Biochemist: A loop proline, with an arginine beside it, stands out in this site on acyl-ACP thioesterase from Mycobacteriales, much of which is otherwise strand.

The target sequence is MGVEVKVELRWADMDAYRHVNNVAMFRLIEEARIRFLADKLMGVESGRITMFVAHQEIDYVQPLLYSHEPARVIMRATRIGTAGFGIGYEIIGADGAVAAIAETSMVVVDDDGRPAQIPEHLRAVLDGLQGEPVPFRRRRAEAAVTP

The starting minibinder, 94 residues long, is GRLREWERKYLGRAINNLEKASRKGVSPKEEAENLKEGAEWIAFVFEQSGFEEDDEAEEELYEMIEEKYSGETAENIKRFVREFLREFRERKRQ

Structural biologist: That is the target's Pro115, next to Arg114. The binder's second helix lies against this loop and the strands, while its first helix meets target Phe52, Ala54 and His55. All the structures and binding outcomes here are computed estimates, and none has been measured.

Biochemist: I'm worried that swapping the binder's Glu40 to Ala might wreck binding. Should I be?

Structural biologist: No, it is predicted to enhance it. Both side chains rest against target Pro115 from the second helix, so the contacts don't explain the gain, though a small nonpolar group may suit the proline ring better than a charge. This variant becomes the incumbent, the design on which the next swap is made.

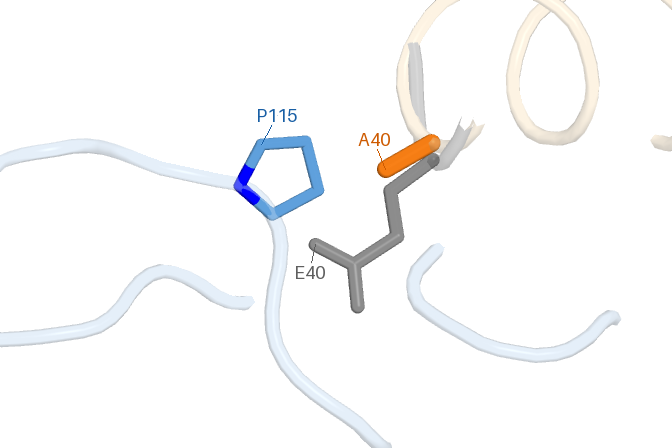
Binder Glu40 to Ala beside target Pro115, with the old side chain gray, the new one orange and target residues blue. Each close-up shows one of several predicted models, with close polar atoms joined by dashes; the text counts only contacts that most of the models share.

Biochemist: Does Trp41 to Met represent an improvement in binding?

Structural biologist: No, a large predicted regression. The binder's tryptophan lies against target Pro115, and with methionine no reliable bound arrangement emerges. A flexible chain probably cannot replace a broad aromatic face against proline. Trp41 stays.

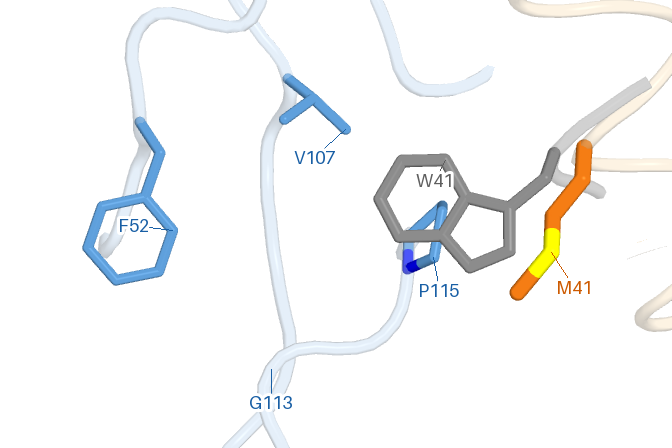
Binder Trp41 to Met, with target Phe52, Val107, Gly113 and Pro115.

Biochemist: Is binding enhanced by Trp41 to Ile?

Structural biologist: No, it is predicted to be greatly diminished, so the swap is dropped. The binder can no longer be placed with confidence. Isoleucine is strongly hydrophobic, which suggests that greasiness alone isn't enough beside target Pro115.

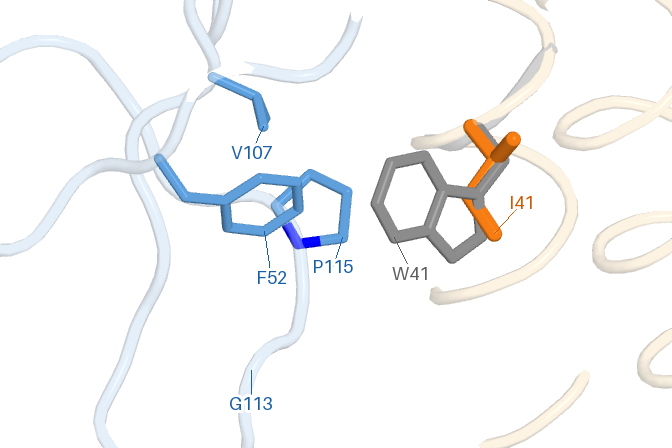
Binder Trp41 to Ile, laid onto the earlier design's pose, with target Phe52, Val107, Gly113 and Pro115.

Biochemist: Should I worry that Glu37 to Gly might wreck binding?

Structural biologist: No, modelled binding improves, and Gly37 joins Ala40 in the incumbent. The glutamate lies along target Arg114 and forms a salt bridge with it, whereas glycine hardly reaches it. But binder Asn17 and Asn34 now hydrogen-bond to that arginine, and Trp41 settles against it. Removing the side chain may make room for these partners, apparently outweighing both the salt bridge and the hydrogen bonds that binder Gln48 loses to the backbone of target Arg79 and Gly86.

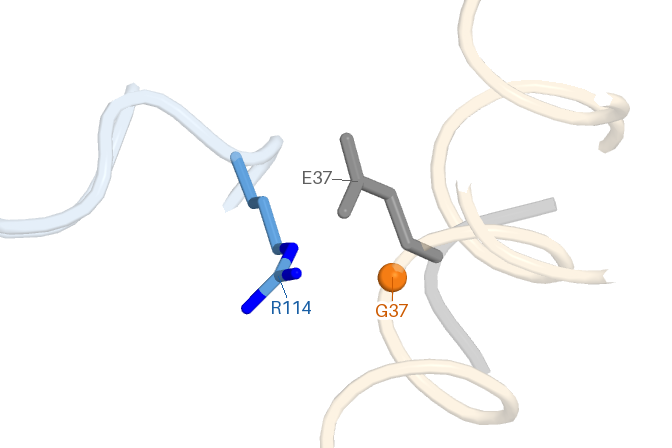
Binder Glu37 to Gly beside target Arg114.

Biochemist: Is Glu47 to Tyr an improvement?

Structural biologist: No, a severe regression in the predictions. Binder Glu47, further along the second helix, sits against target Gly81 and hydrogen-bonds to both the backbone and side chain of Thr82. Tyrosine yields no trustworthy complex, perhaps because its bulky ring cannot reproduce a carboxylate's hold on that loop. The incumbent stands.

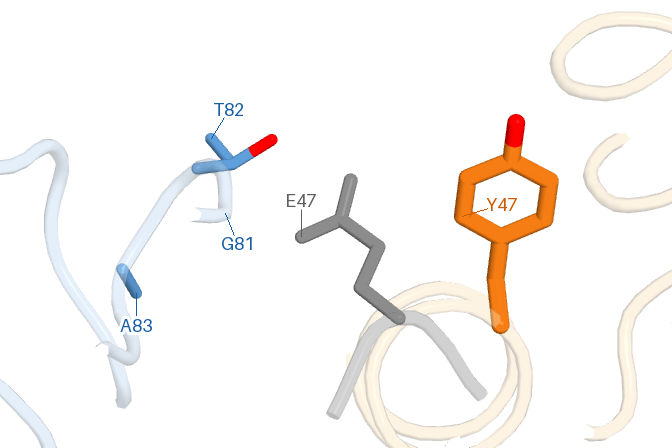
Binder Glu47 to Tyr, laid onto the earlier design's pose, with target Gly81, Thr82 and Ala83.

Biochemist: Does Glu47 to Ser enhance binding?

Structural biologist: No, computed binding falls sharply. Serine only grazes target Arg79 and gives up Gly81 and Thr82, presumably being too short. Contacts shift elsewhere too: binder Trp6 gains a hydrogen bond to target His55, for instance, while binder Trp41 leaves target Arg114. The glutamate is kept.

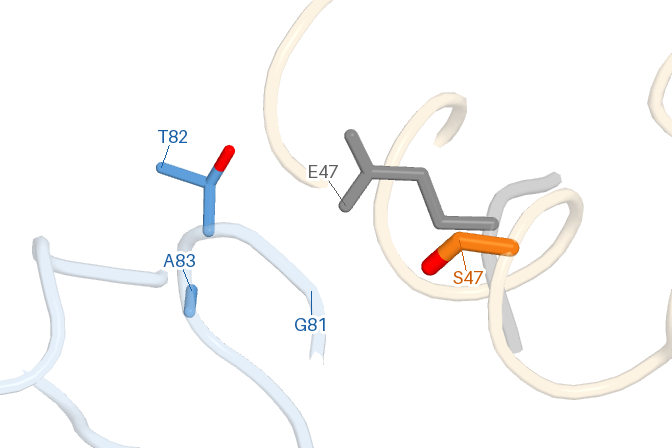
Binder Glu47 to Ser, with target Gly81, Thr82 and Ala83.

Biochemist: I'm worried Trp41 to Val might ruin binding. Should I be?

Structural biologist: Yes, binding is predicted to worsen greatly. In the incumbent, the tryptophan covers both Arg114 and Pro115 of the target. Valine is probably too small to span them, and with no dependable placement there are no new contacts to describe. The swap is discarded.

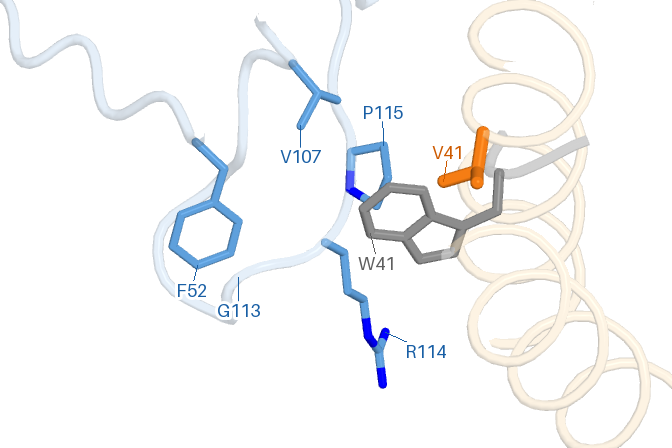
Binder Trp41 to Val, with target Phe52, Val107, Gly113, Arg114 and Pro115.

Biochemist: Does Glu47 to Arg represent an improvement?

Structural biologist: No, a large computed regression, with no convincing bound structure, so Glu47 remains. Arginine has length, but its side chain donates hydrogen bonds where glutamate accepts them from target Thr82. A positive charge near target Arg79 may also be unwelcome.

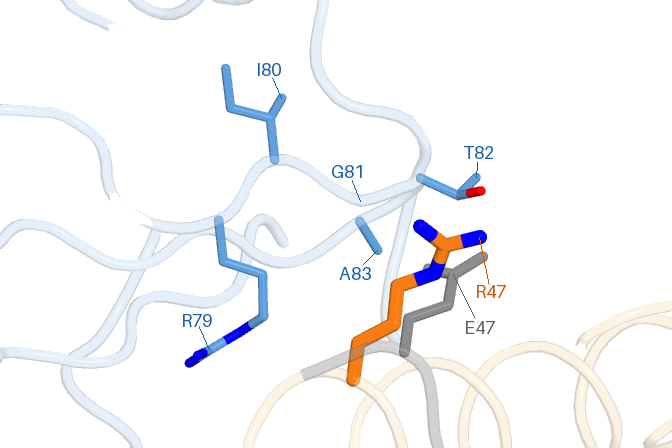
Binder Glu47 to Arg, with target Arg79, Ile80, Gly81, Thr82 and Ala83.

Biochemist: Is binding enhanced by Asn34 to Leu?

Structural biologist: No, it is essentially unaltered in the predictions. The binder's asparagine hydrogen-bonds to target Arg114, while leucine merely brushes it. That bond therefore seems to matter little by itself. The incumbent keeps Asn34.

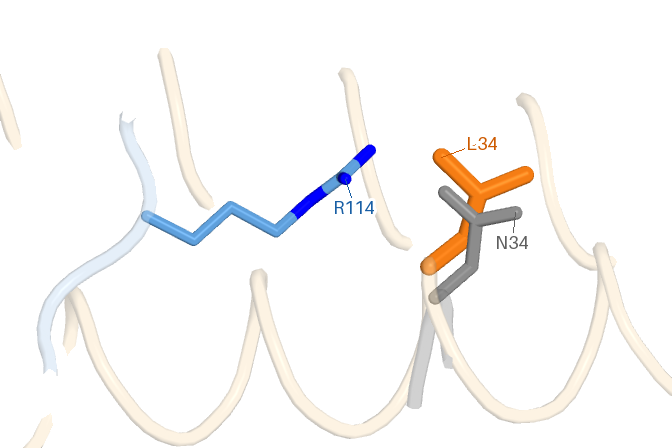
Binder Asn34 to Leu beside target Arg114.

Biochemist: Should I fear for binding with Arg4 to Tyr?

Structural biologist: Yes, it is expected to weaken, and Arg4 stays. From a loop near the binder's start, the arginine forms a salt bridge with target Glu57, despite lying near the like-charged Arg139. Tyrosine instead leans on target Arg140 and hydrogen-bonds to its backbone. That arginine also gains a salt bridge with binder Glu7 and a positive neighbour in binder Arg2, while binder Trp41 loses target Arg114. The rearrangement apparently doesn't repay what is lost.

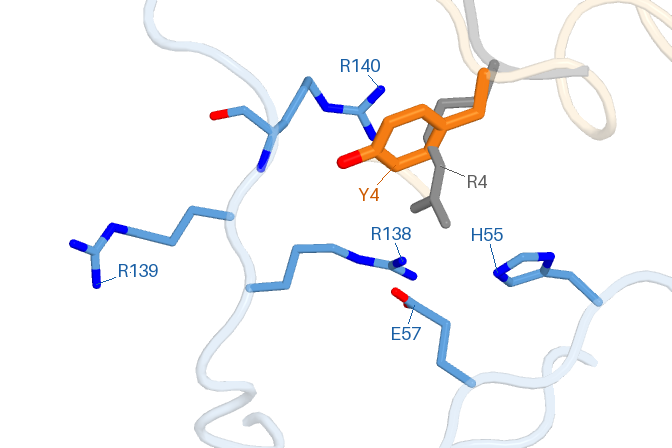
Binder Arg4 to Tyr, with target His55, Glu57, Arg138, Arg139 and Arg140.

Biochemist: Is Trp41 to Ile an improvement now that the binder carries Gly37?

Structural biologist: No, it is again a large predicted regression, and is set aside. The tryptophan's contact with target Arg114 and Pro115 gives way to no credible complex. Isoleucine seems a poor substitute with either glutamate or glycine at binder position 37.

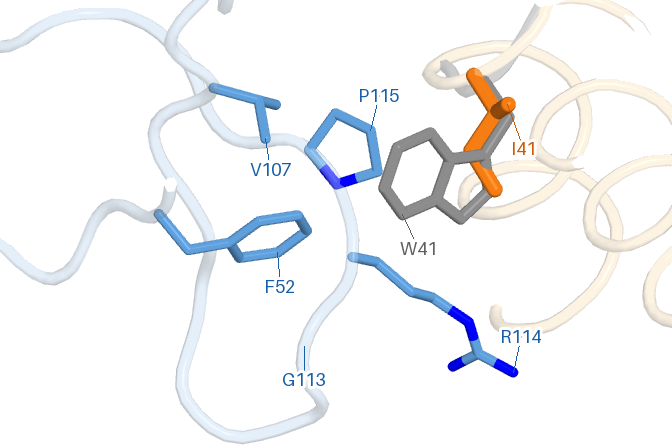
Binder Trp41 to Ile, laid onto the earlier design's pose, with target Phe52, Val107, Gly113, Arg114 and Pro115.

Biochemist: Is binding enhanced by Gln48 to Met?

Structural biologist: Yes, predicted binding is enhanced, and Met48 enters the incumbent. Like glutamine, methionine nestles against target Gly84 and Phe85, and its backbone hydrogen-bonds to Arg79. It also presses against Arg79 itself, while binder Glu47 now fits closely against target Thr82. A long nonpolar side chain plausibly covers this strand surface better than an amide.

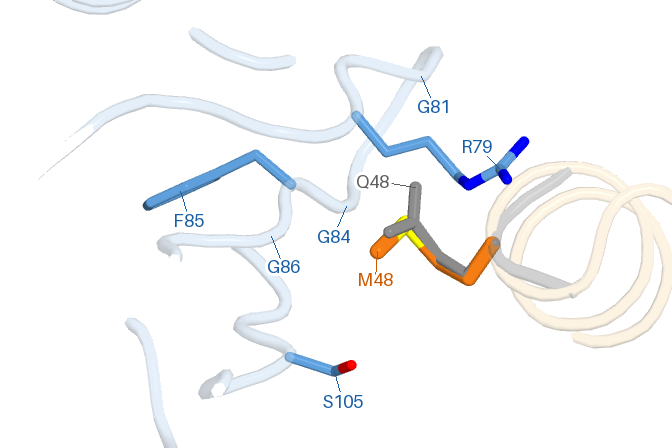
Binder Gln48 to Met, with target Arg79, Gly81, Gly84, Phe85, Gly86 and Ser105.

Biochemist: I'm worried about the next step, Met48 to Asp. Should I be?

Structural biologist: Yes, binding is predicted to worsen. Aspartate keeps the backbone hydrogen bond and adds a salt bridge to target Arg79 and a hydrogen bond to target Ser105. However, methionine's snug fit against Arg79, Gly84 and Phe85 disappears, as does a hydrogen bond from binder Glu47's backbone to Arg79. Covering this patch seems worth more than polar bonds, perhaps because stripping water from a carboxylate is costly. Met48 is retained.

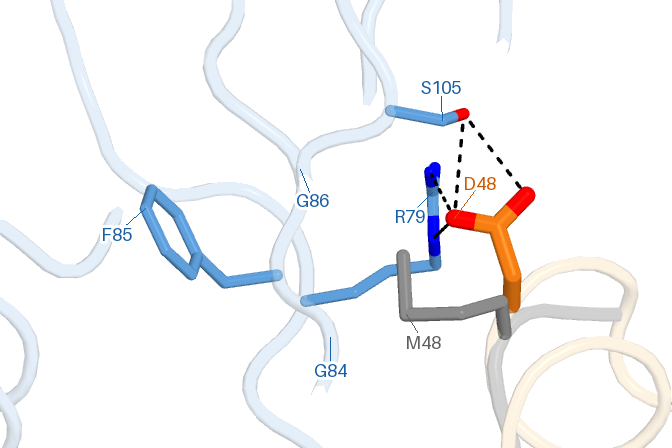
Binder Met48 to Asp, with target Arg79, Gly84, Phe85, Gly86 and Ser105.

Biochemist: Does Trp41 to Gln improve on the incumbent?

Structural biologist: No, the modelled regression is large, so the tryptophan stays. Glutamine still meets target Pro115, which binder Phe44 now reaches too, but it loses target Arg114. Simply touching the proline appears insufficient. As with methionine, isoleucine and valine, the likely shortfall is the missing large, flat ring.

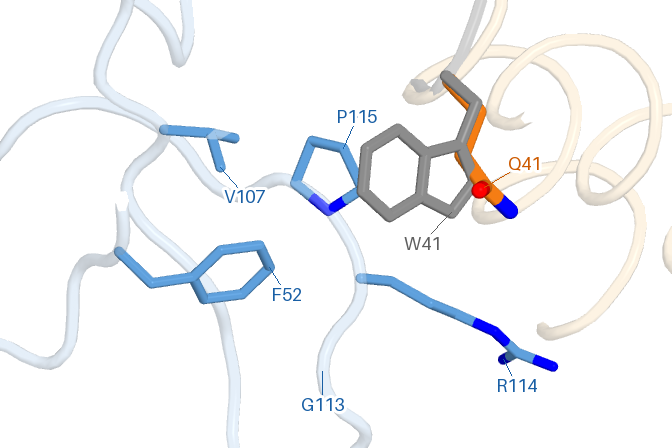
Binder Trp41 to Gln, with target Phe52, Val107, Gly113, Arg114 and Pro115.

Biochemist: Does Tyr10 to Phe enhance binding?

Structural biologist: No, computed binding is about the same. Either ring, on the binder's first helix, rests on target Phe52 and Ala54, so the hydroxyl looks dispensable. Binder Trp41 gains contact with target Phe52, and binder Arg4 comes near the positive target Arg139, with no evident net effect. Tyr10 remains.

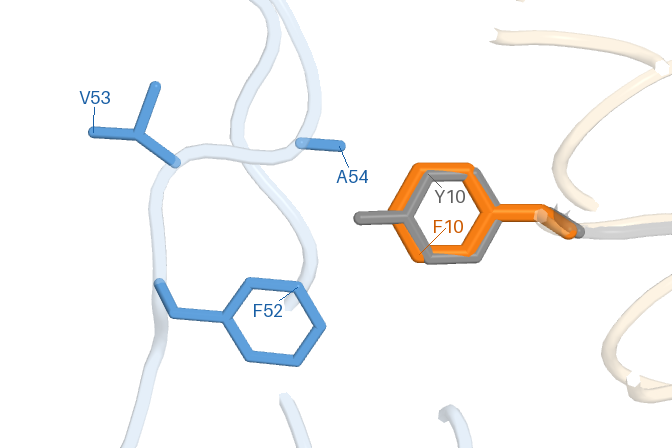
Binder Tyr10 to Phe, with target Phe52, Val53 and Ala54.

Biochemist: Should I worry that Glu33 to Asp might wreck binding?

Structural biologist: No, this step is predicted to leave binding alone. Binder Glu33 forms a salt bridge with target Arg114 in the starting design, but in the incumbent it scarcely reaches it, and the same goes for aspartate. There seems little to lose, and the incumbent is unchanged.

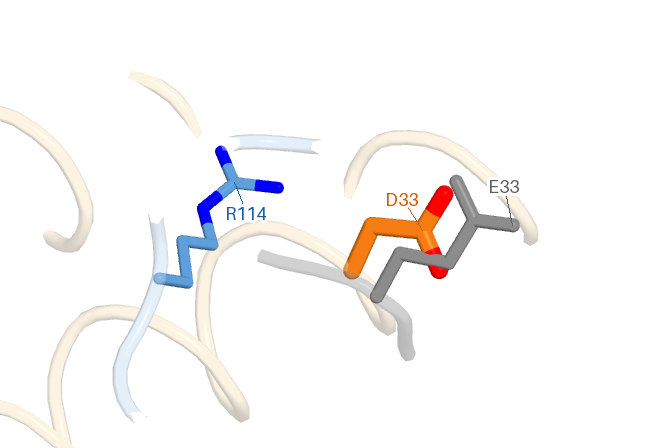
Binder Glu33 to Asp beside target Arg114.

Biochemist: Which design comes out best overall?

Structural biologist: The one carrying Glu37 to Gly, Glu40 to Ala and Gln48 to Met. It is predicted to bind far better than the start, with a confidently modelled interface.

Its sequence is GRLREWERKYLGRAINNLEKASRKGVSPKEEAENLKGGAAWIAFVFEMSGFEEDDEAEEELYEMIEEKYSGETAENIKRFVREFLREFRERKRQ

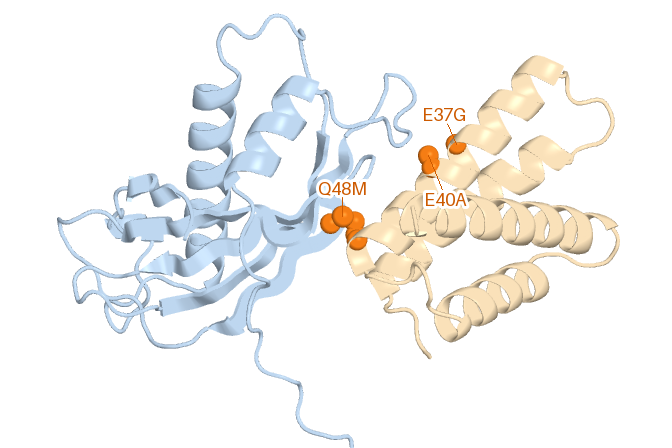
The whole final complex, with the target pale blue, the binder pale orange and the side chains that differ from the start as orange spheres.

Biochemist: So what does this target want from a binder?

Structural biologist: Above all, the predictions favor tryptophan at binder position 41, spread over target Arg114 and Pro115, and glutamate at 47, hydrogen-bonded to target Thr82. They prefer a long nonpolar side chain, methionine, at 48 against target Arg79, Gly84 and Phe85, and small uncharged residues at 37 and 40 beside the proline's loop. At binder position 4, arginine paired with target Glu57 beats tyrosine. Position 10 accepts tyrosine or phenylalanine, and 33 and 34 tolerate the swaps tried. Binder Trp6 on target His55 and binder Phe44 on target Ala54, Gly84 and Val107 also line the interface, but no swap tests them.

The predictions argue against smaller, nonaromatic residues at 41, against tyrosine, serine or arginine at 47, and against pursuing salt bridges for their own sake: at both 37 and 48, the favored residue is one that makes none.